# Substitutions in a minibinder against a CHRD domain-containing protein

## The starting design

The starting design is a helical minibinder of 93 residues that lies across the strands of a CHRD domain-containing protein from Actinomycetota. All structures and changes in binding described here are predictions, not measurements.

Target sequence: MEATMTRMLALAVLPLFATATMPAAGVPGHGDRPTSGFARLTGEAEVPGPGDPDGRGVFVFKIRGDRLCYILTAKKIATPTAAHIHQAPRDQAGPVVVGLEPPVRGVSFDCIEAVPDKEQTDENAAMVLTESELAEIVADRGMFYVNVHNADFPDGAIRGQLR

Starting binder sequence: MKELKKKLKKINSFLLDDPEIAKPLYEHLIEILADKSGLSKEEAIEKRKEENGLLAPVSLEDFEENLDVYKEEIIDIALEIIKKGEEAEEEEQ

In silico complex, binder last:
């Protein structure tokens, strides 16, 4: 009676890789939600200051995508010569972000389209709003202010933080 | 003035859909118009109500319920402010 030796095959155990599907990180794109706000401008708020103690203004704005539109008002100040958005907290002066139409007759309005950061140069820095500057306003508007200049107050007659 | 009106209408349609933003602007524009007209704020509102049939906004709710009317009034007041400034400059010349 012949005994047949059966050779057992070695089983290779391959590791089972569980493929974890990571949930898609859905981050809403910048510009899907409009940002709206305002500022109340006073001379007391100006730095260096104070500005014009009688001066008052209102700035209203809306940002959607790369567009900032605004209406700026001023009263009880000498004829405006310039207006700007600046970056600084309350009680500090900061650099110009972008120029605004001065409210020469008491009211001004415009829309500003943000440009790619690389389009800003030393020569145009106060005339353009960059995409990064706009994103910073959206992220932390209270770190920005509007002011209005005139001949009596060349450093600023009235100022207000965005809120 | 026609060009300014067109520009302001575009901005208004984009910007002023929020009564909490539009109301403080309207109130400040009325104050500016009143000052340029030698009127109190209340007198300026009453004069425009009589001329244009506008409601005087008492609350944010009243403003919100009539937002389209006040958005058009914001345009008209802003343009009147500019016109009065131009007239004052011409008189000084």
């Amino acid at each position: 009676m012949e005994a047949t030796m059966t050779r057992m095959l070695a089983l290779a155990v391959l590791p089972l890789f569980a493929t974890a599907t990571m949930p898609a990180a859905g981050v809403p794109g910048h510009g899907d939600r409009p940002t709206s706000g305002f500022a109340r401008l006073t001379g007391e708020a100006e730095v260096p200051g104070p500005g014009d103690p009688d001066g008052r203004g209102v700035f209203v704005f809306k940002i959607r995508g790369d567009r900032l539109c605004y209406i700026l008002t001023a009263k009880k100040i000498a004829t405006p010569t310039a207006a700007h958005i600046h970056q600084a907290p309350r009680d500090q002066a900061g650099p110009v972000v972008v120029g605004l139409e001065p409210p020469v007759r008491g009211v001004s309005f415009d829309c500003i389209e943000a440009v790619p950061d690389k389009e800003q140069t030393d020569e145009n820095a106060a005339m353009v709003l960059t995409e990064s500057e706009l994103a910073e306003i959206v992220a932390d508007r209270g770190m920005f202010y509007v002011n209005v200049h005139n001949a009596d107050f060349p450093d600023g007659a009235i100022r207000g933080q965005l809120r | 003035m026609k060009e300014l009106k067109k520009k302001l209408k575009k901005i208004n349609s984009f910007l002023l859909d929020d009564p909490e933003i539009a109301k403080p602007l309207y109130e400040h524009l009325i104050e500016i118009l009143a000052d340029k007209s030698g009127l109190s704020k209340e007198e300026a509102i009453e004069k425009r109500k009589e001329e244009n049939g506008l409601l005087a906004p008492v609350s944010l709710e009243d403003f919100e319920e009539n937002l389209d009317v006040y958005k058009e009034e914001i345009i008209d007041i802003a343009l009147e402010i500019i016109k009065k400034g131009e007239e004052a400059e011409e008189e000084e010349q």

In the binder's first helix, Leu4, Leu8 and Ile11 gather around target Phe109, Lys7 pairs with target Asp110, and Phe14 and Leu15 lie near target Cys69. The second helix runs over target Val60, Val58 and Thr73 toward Lys75. The fifth helix covers target Val107 and reaches Arg105.

## Step 1: K23Y+P24L+H28E

Problem: What happens to predicted binding in the K23Y+P24L+H28E variant?

Solution: It likely goes up. All three positions lie in the second helix. Pro24 only grazes the target, whereas Leu24 rests against target Phe38 and Val58, and leucine generally suits a helix better. Glu28 gives up several of histidine's contacts, including a hydrogen bond to target Thr73, but forms a salt bridge with target Lys75 as binder Asp35 loses its own. Position 23 has no stable contact before or after. Nonpolar burial and charge pairing may both help, though neither is isolated. This variant becomes the running best.

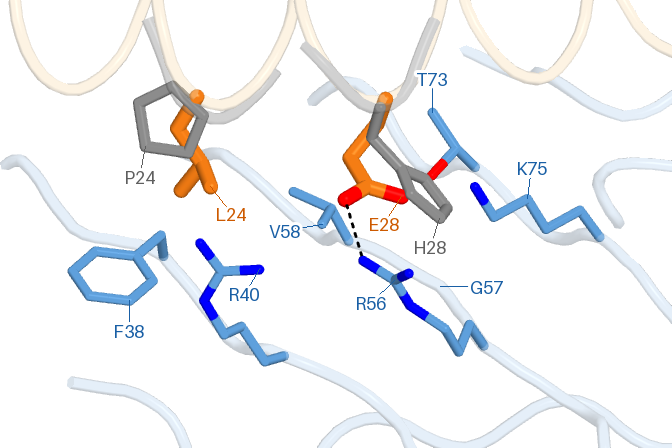
H28E and P24L near target Phe38, Val58, Thr73 and Lys75, with old side chains gray, new ones orange and target residues blue. Only one of the repeated predictions is pictured each time, with dashes for its possible hydrogen bonds; the text follows the consensus of the predictions, so the two can differ.

## Step 2: I32V+G85A

Problem: Up, down or flat: where does predicted binding go after I32V+G85A?

Solution: Up. In the second helix, the smaller Val32 keeps touching target Lys75 and trades Thr73 for Gly106. In the fifth, Ala85 sets a methyl group against target Arg105, which glycine hardly reaches, and may also steady the helix. Binder Glu28 gains a hydrogen bond to target Thr73, and Leu24 now meets target Arg40. Either substitution could be responsible, and both pass into the running best.

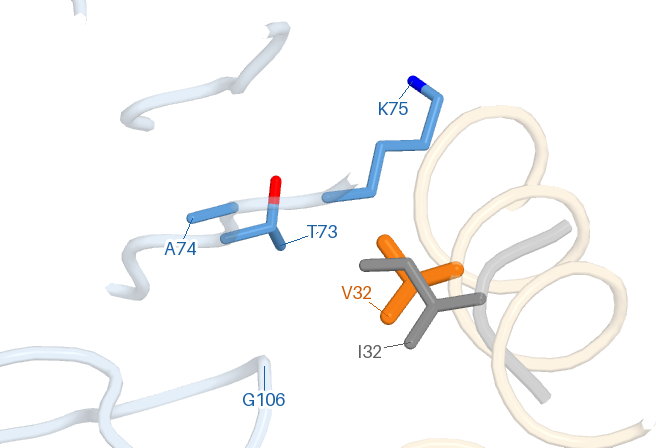
I32V beside target Thr73, Lys75 and Gly106.

## Step 3: E28M+K36V

Problem: What is E28M+K36V predicted to do to binding, and why?

Solution: It impairs binding in the model. Met28 spreads over more of the target, adding Arg56 and Gly57, but loses glutamate's hydrogen bond to Thr73 and salt bridge with Lys75. Binder position 36 only skims target Arg105 as either lysine or valine. The lost polar bonds may matter, as may valine's poor fit to a helix. The running best stands.

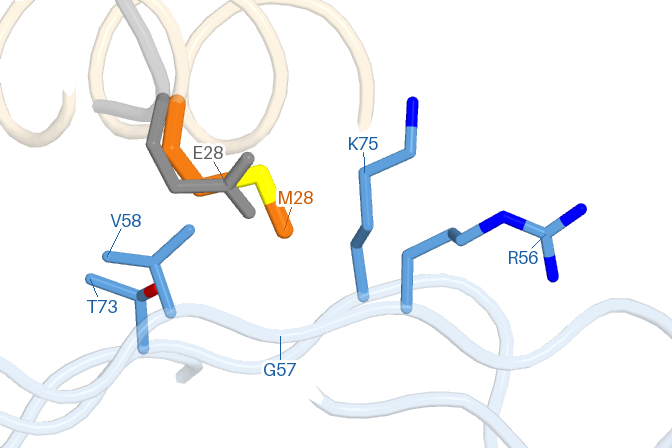
E28M among target Arg56, Gly57, Val58, Thr73 and Lys75.

## Step 4: E28M+A78M

Problem: How would E28M+A78M change the interaction with the target?

Solution: It likely wouldn't change it. Met28 again exchanges polar bonds for broader contact. In the fifth helix, Ala78 scarcely reaches target Val107, while Met78 extends to target Ile71, Val107 and Phe109. Filling that nonpolar space may offset a cost at position 28, or Met28 may cost little and the previous loss may stem from K36V. Neither substitution is kept.

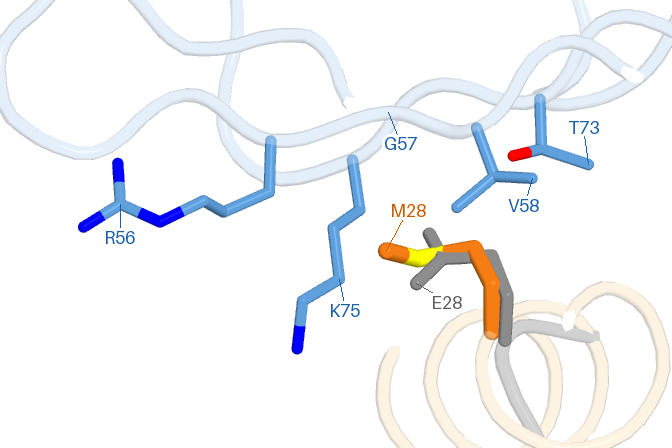
E28M near target Val58, Thr73 and Lys75, with the old binder laid onto the new pose.

## Step 5: F14V+K36R

Problem: Could you tell me whether F14V+K36R is expected to make this a weaker binder?

Solution: Not weaker, just about equivalent in the prediction. In the first helix, Val14 retains the backbone hydrogen bond to target Lys62 but loses the ring's contacts with target Lys62, Arg64, Arg67 and Cys69. Arg36 lies against target Arg105 and hydrogen-bonds to its backbone. Either the ring is dispensable or the arginine compensates. The running best is unchanged.

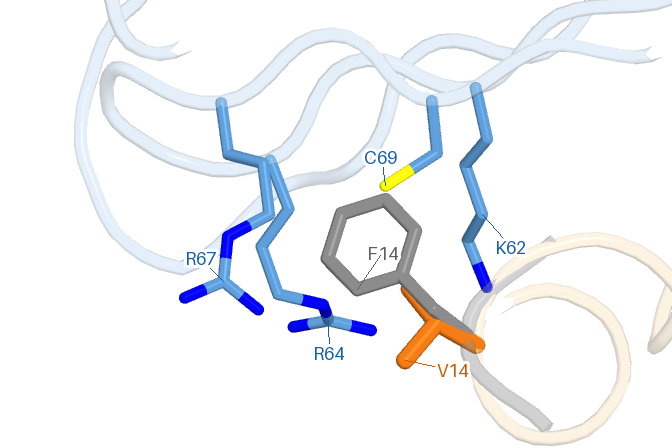
F14V beside target Lys62, Arg64, Arg67 and Cys69.

## Step 6: L15F+A78I

Problem: Does L15F+A78I hurt predicted binding?

Solution: No, modelled binding is essentially unchanged. Phe15 keeps leucine's contact with target Val60 but swaps Phe61, Cys69 and Tyr70 for Lys62 and Ile71. Ile78, like methionine before it, reaches target Ile71, Val107 and Phe109, while binder Leu29 loses touch with Val107. Nonpolar contact seems to be redistributed without net benefit, and the pair is set aside.

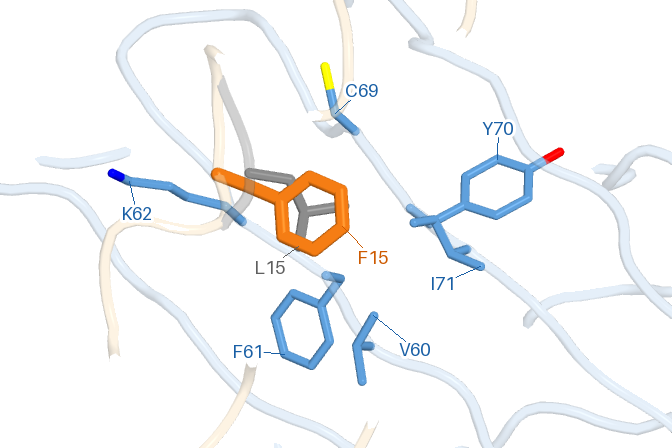
L15F near target Val60, Phe61, Lys62, Cys69, Tyr70 and Ile71.

## Step 7: F14L+E28R

Problem: What happens to predicted binding in the F14L+E28R variant?

Solution: It likely goes down. Leu14, like valine, keeps only the backbone hydrogen bond to target Lys62. Arg28 loses the bonds to target Thr73 and Lys75 and brings a positive charge close to target Arg40 and Lys75. Repulsion is a plausible cause, although the missing ring at position 14 may contribute. The running best stays.

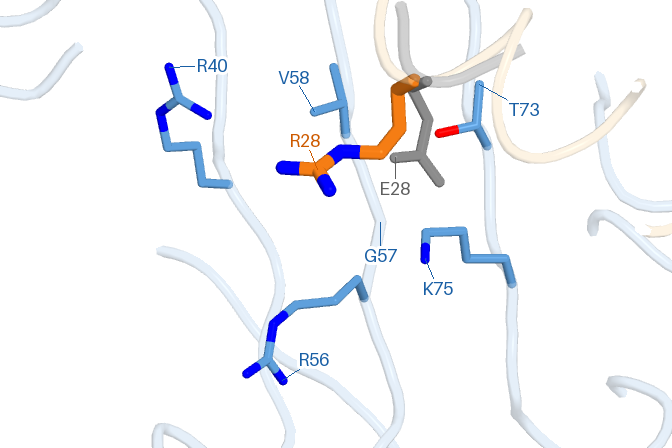
E28R near target Arg40, Val58, Thr73 and Lys75.

## Step 8: I11A+I21A

Problem: Up, down or flat: what is binding expected to do after I11A+I21A?

Solution: Down, by a wide margin. Binder Ile11 sits against target Phe109, Asp110 and Cys111, and alanine leaves only glancing contact there. In the second helix, Ala21 still meets target Val60 but no longer Gly37. The hydrogen bonds from binder Lys7 to the target Phe109 backbone and from binder Glu28 to target Thr73 also disappear. Shrinking both side chains probably leaves gaps that loosen the fit. Both isoleucines stay.

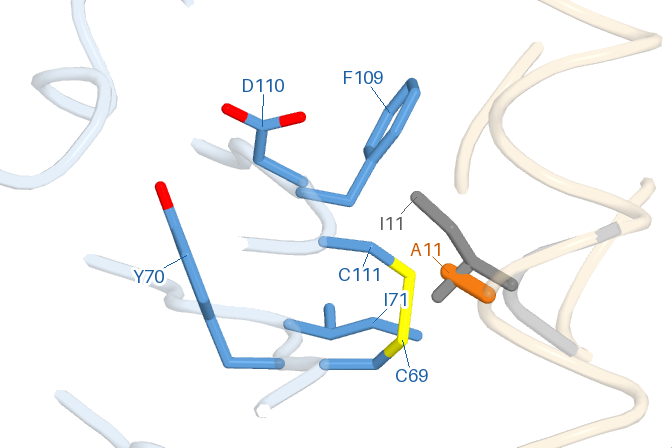
I11A beside target Tyr70, Phe109, Asp110 and Cys111.

## Step 9: I81V+E89Q

Problem: How would you explain the predicted effect of I81V+E89Q on binding?

Solution: Binding is expected to stay about the same. In the fifth helix, Val81 preserves isoleucine's contacts with target Gly106 and Val107. Gln89 loses the salt bridge with target Arg105 and has no lasting contact. That bridge appears to add little, perhaps because binder Glu86 also pairs with Arg105 in the running best, which is retained.

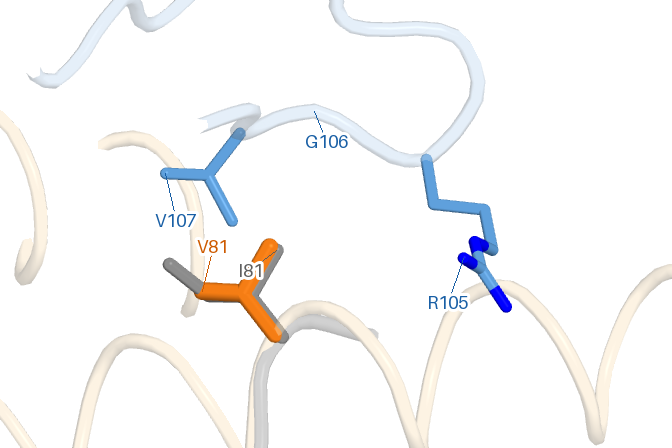
I81V beside target Arg105, Gly106 and Val107.

## Step 10: L15I+E31D

Problem: How would L15I+E31D change the interaction with the target?

Solution: The prediction is for little change. Ile15 keeps target Cys69 and Tyr70 and exchanges Val60 and Phe61 for Lys62 and Ile71. In the second helix, the shorter Asp31 still touches target Lys75 but loses the salt bridge. Position 15 seems to accept several nonpolar shapes, and this bridge may be secondary to the one from binder Glu28. Neither substitution is carried forward.

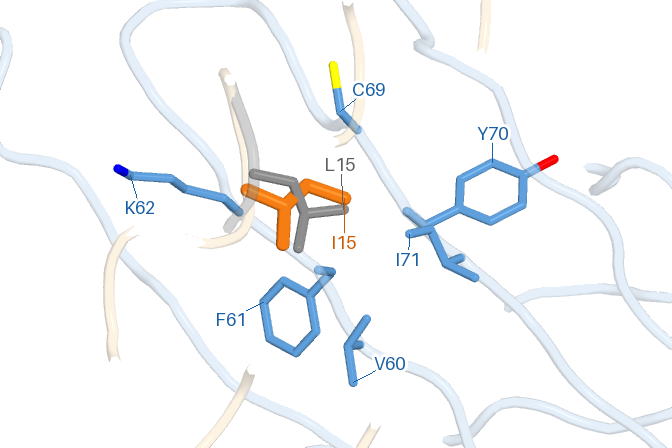
L15I near target Val60, Lys62, Cys69, Tyr70 and Ile71.

## Step 11: F14E+L15I+K36L

Problem: Would you expect F14E+L15I+K36L to make this a weaker binder?

Solution: Yes, a weaker binder is predicted. Glu14 gains a salt bridge with target Arg67 but loses both the ring's contacts and the backbone hydrogen bond to target Lys62. Ile15 touches target Cys69, Tyr70 and Ile71, and Leu36 just brushes target Arg105. Binder Glu28 also lets go of target Thr73. Since L15I was tolerated in the previous step, positions 14 and 36 are the likelier causes. The running best holds.

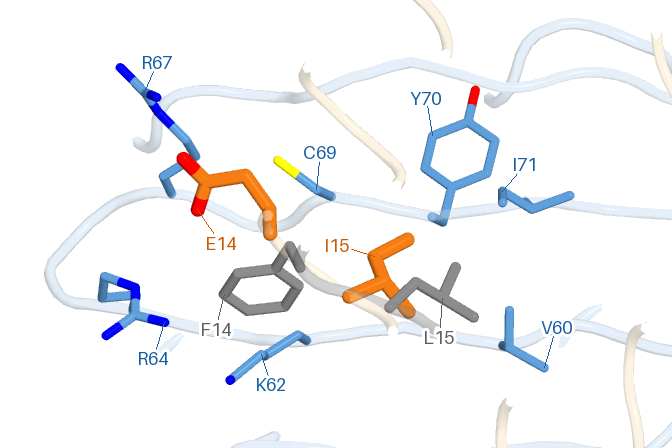
L15I and F14E near target Lys62, Arg67, Cys69, Tyr70 and Ile71.

## Step 12: I11L+E28Y+K36S

Problem: Does I11L+E28Y+K36S hurt predicted binding?

Solution: Yes, it hurts modelled binding severely. Leu11 keeps isoleucine's contacts and adds target Ile71. Tyr28 lies against target Arg56, Gly57 and Val58, abandoning Thr73 and Lys75, and Ser36 has no consistent contact. The lost polar bonds may contribute, but Met28 also lacks them and fares better, so the contacts do not explain the size of the drop. The variant is discarded.

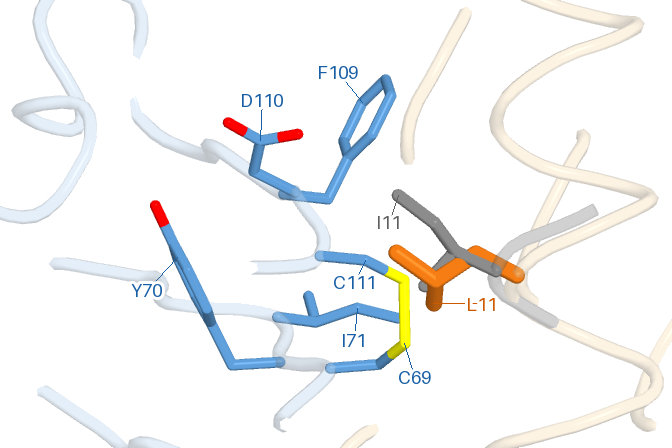
I11L beside target Ile71, Phe109, Asp110 and Cys111.

## Step 13: F14P+I81Y

Problem: What happens to predicted binding in the F14P+I81Y variant?

Solution: It likely falls sharply. Tyr81 keeps target Gly106 and Val107 and adds contact with Arg105, including a hydrogen bond to its backbone. Pro14 retains only the backbone hydrogen bond to target Lys62. Binder Lys7 loses its hydrogen bond to target Phe109, and binder Asp17 its salt bridge with target Lys62. Valine and leucine shed the same ring contacts with milder outcomes, so proline may distort the first helix, though tyrosine's bulk could also be at fault. Neither is kept.

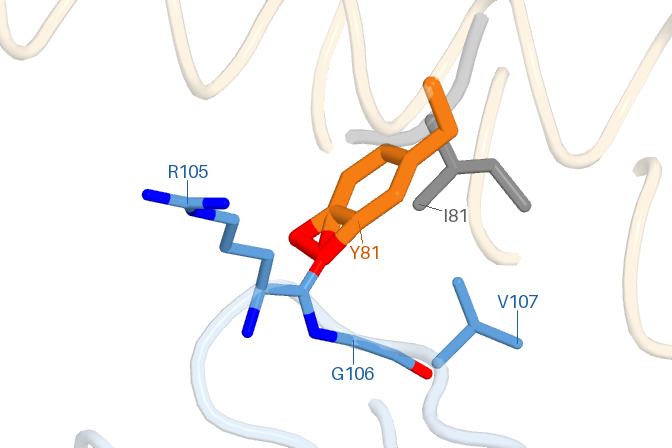
I81Y beside target Arg105, Gly106 and Val107.

## Step 14: L24N+A85E

Problem: Up, down or flat: where does predicted binding go after L24N+A85E?

Solution: Down. The polar Asn24 leaves target Phe38 and Val58 and hardly reaches Arg40. Glu85 touches target Arg105, as alanine does, without forming a salt bridge. Binder Glu28 gains a bridge to target Arg40 but loses Thr73. Uncovering the nonpolar patch is a likely cost, consistent with step 1, although A85E may share the blame. The running best remains.

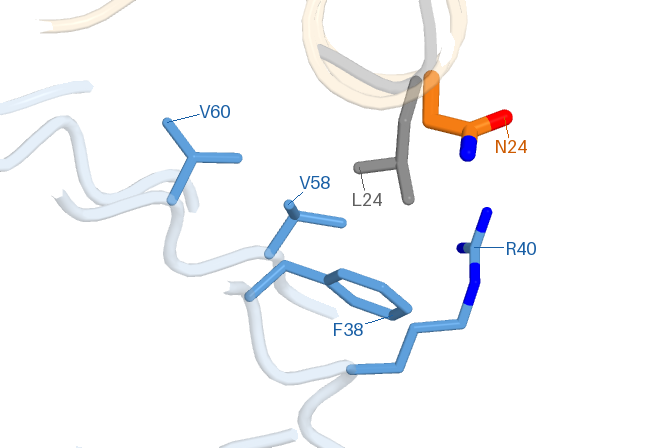
L24N near target Phe38, Arg40, Val58 and Val60.

## Step 15: I11T+L25E+I81L

Problem: What is I11T+L25E+I81L predicted to do to binding, and why?

Solution: It greatly impairs binding in the model. Thr11 keeps only target Cys111, and binder Lys7 again loses its hydrogen bond to target Phe109. In the second helix, Glu25 occupies leucine's place against target Val60 and Ile71, putting a charge on a nonpolar surface. Leu81 holds target Val107 but loses Gly106. The polar replacements are the likeliest causes, though their effects cannot be separated. The variant is not kept.

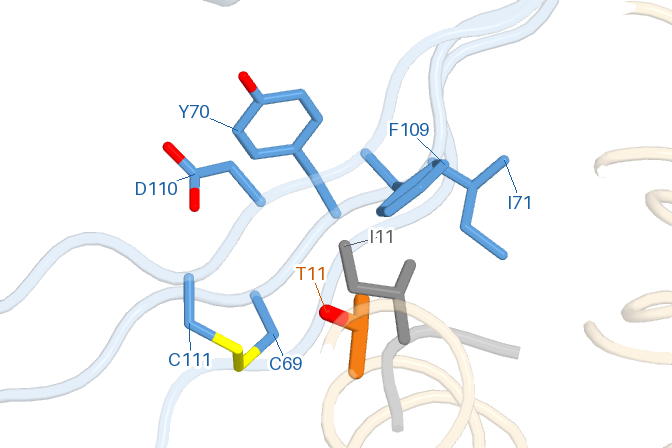
I11T beside target Ile71, Phe109, Asp110 and Cys111.

## The final design

The best design overall comes from step 2 and carries K23Y+P24L+H28E+I32V+G85A. It is predicted to bind better than the starting design, and its interface is modelled with confidence.

Final binder sequence: MKELKKKLKKINSFLLDDPEIAYLLYEELIEVLADKSGLSKEEAIEKRKEENGLLAPVSLEDFEENLDVYKEEIIDIALEIIKKAEEAEEEEQ

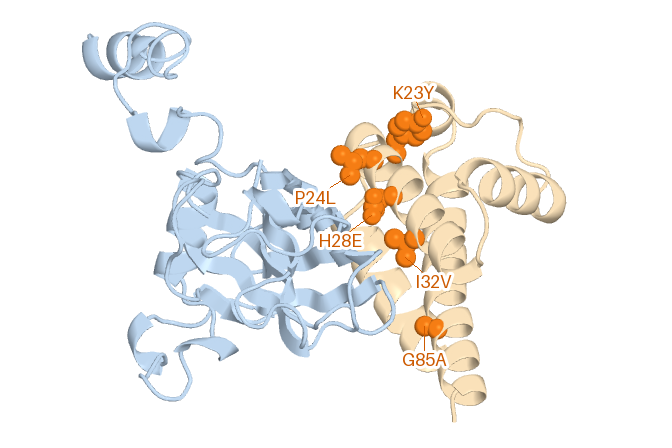
The whole final complex, with the target pale blue, the binder pale orange and the side chains that differ from the start as orange spheres.

## What this target wants from a binder

The predictions favor nonpolar side chains over the target's strands: binder Ile11 against Phe109 and Cys111, Ile21 and Leu25 over Val60, and Leu24 against Phe38 and Val58. Every variant that replaces Ile11 fares much worse, though always alongside other substitutions. Binder position 15 accepts leucine, isoleucine or phenylalanine, position 81 accepts isoleucine or valine, and extra bulk at 78 brings no net gain in the pairs tried.

Near the target's basic residues, the predictions favor binder Glu28, bonded to Thr73 and Lys75, with compact Val32 nearby and Ala85 against Arg105. The salt bridges from binder positions 31 and 89 look dispensable. Lysine or arginine is the safer choice at 36, since every variant with an uncharged residue there loses ground.

They argue against a positive charge at binder position 28, proline at 14, and small or polar replacements in the nonpolar patches. Because the substitutions all come in combinations, each of these preferences remains an inference.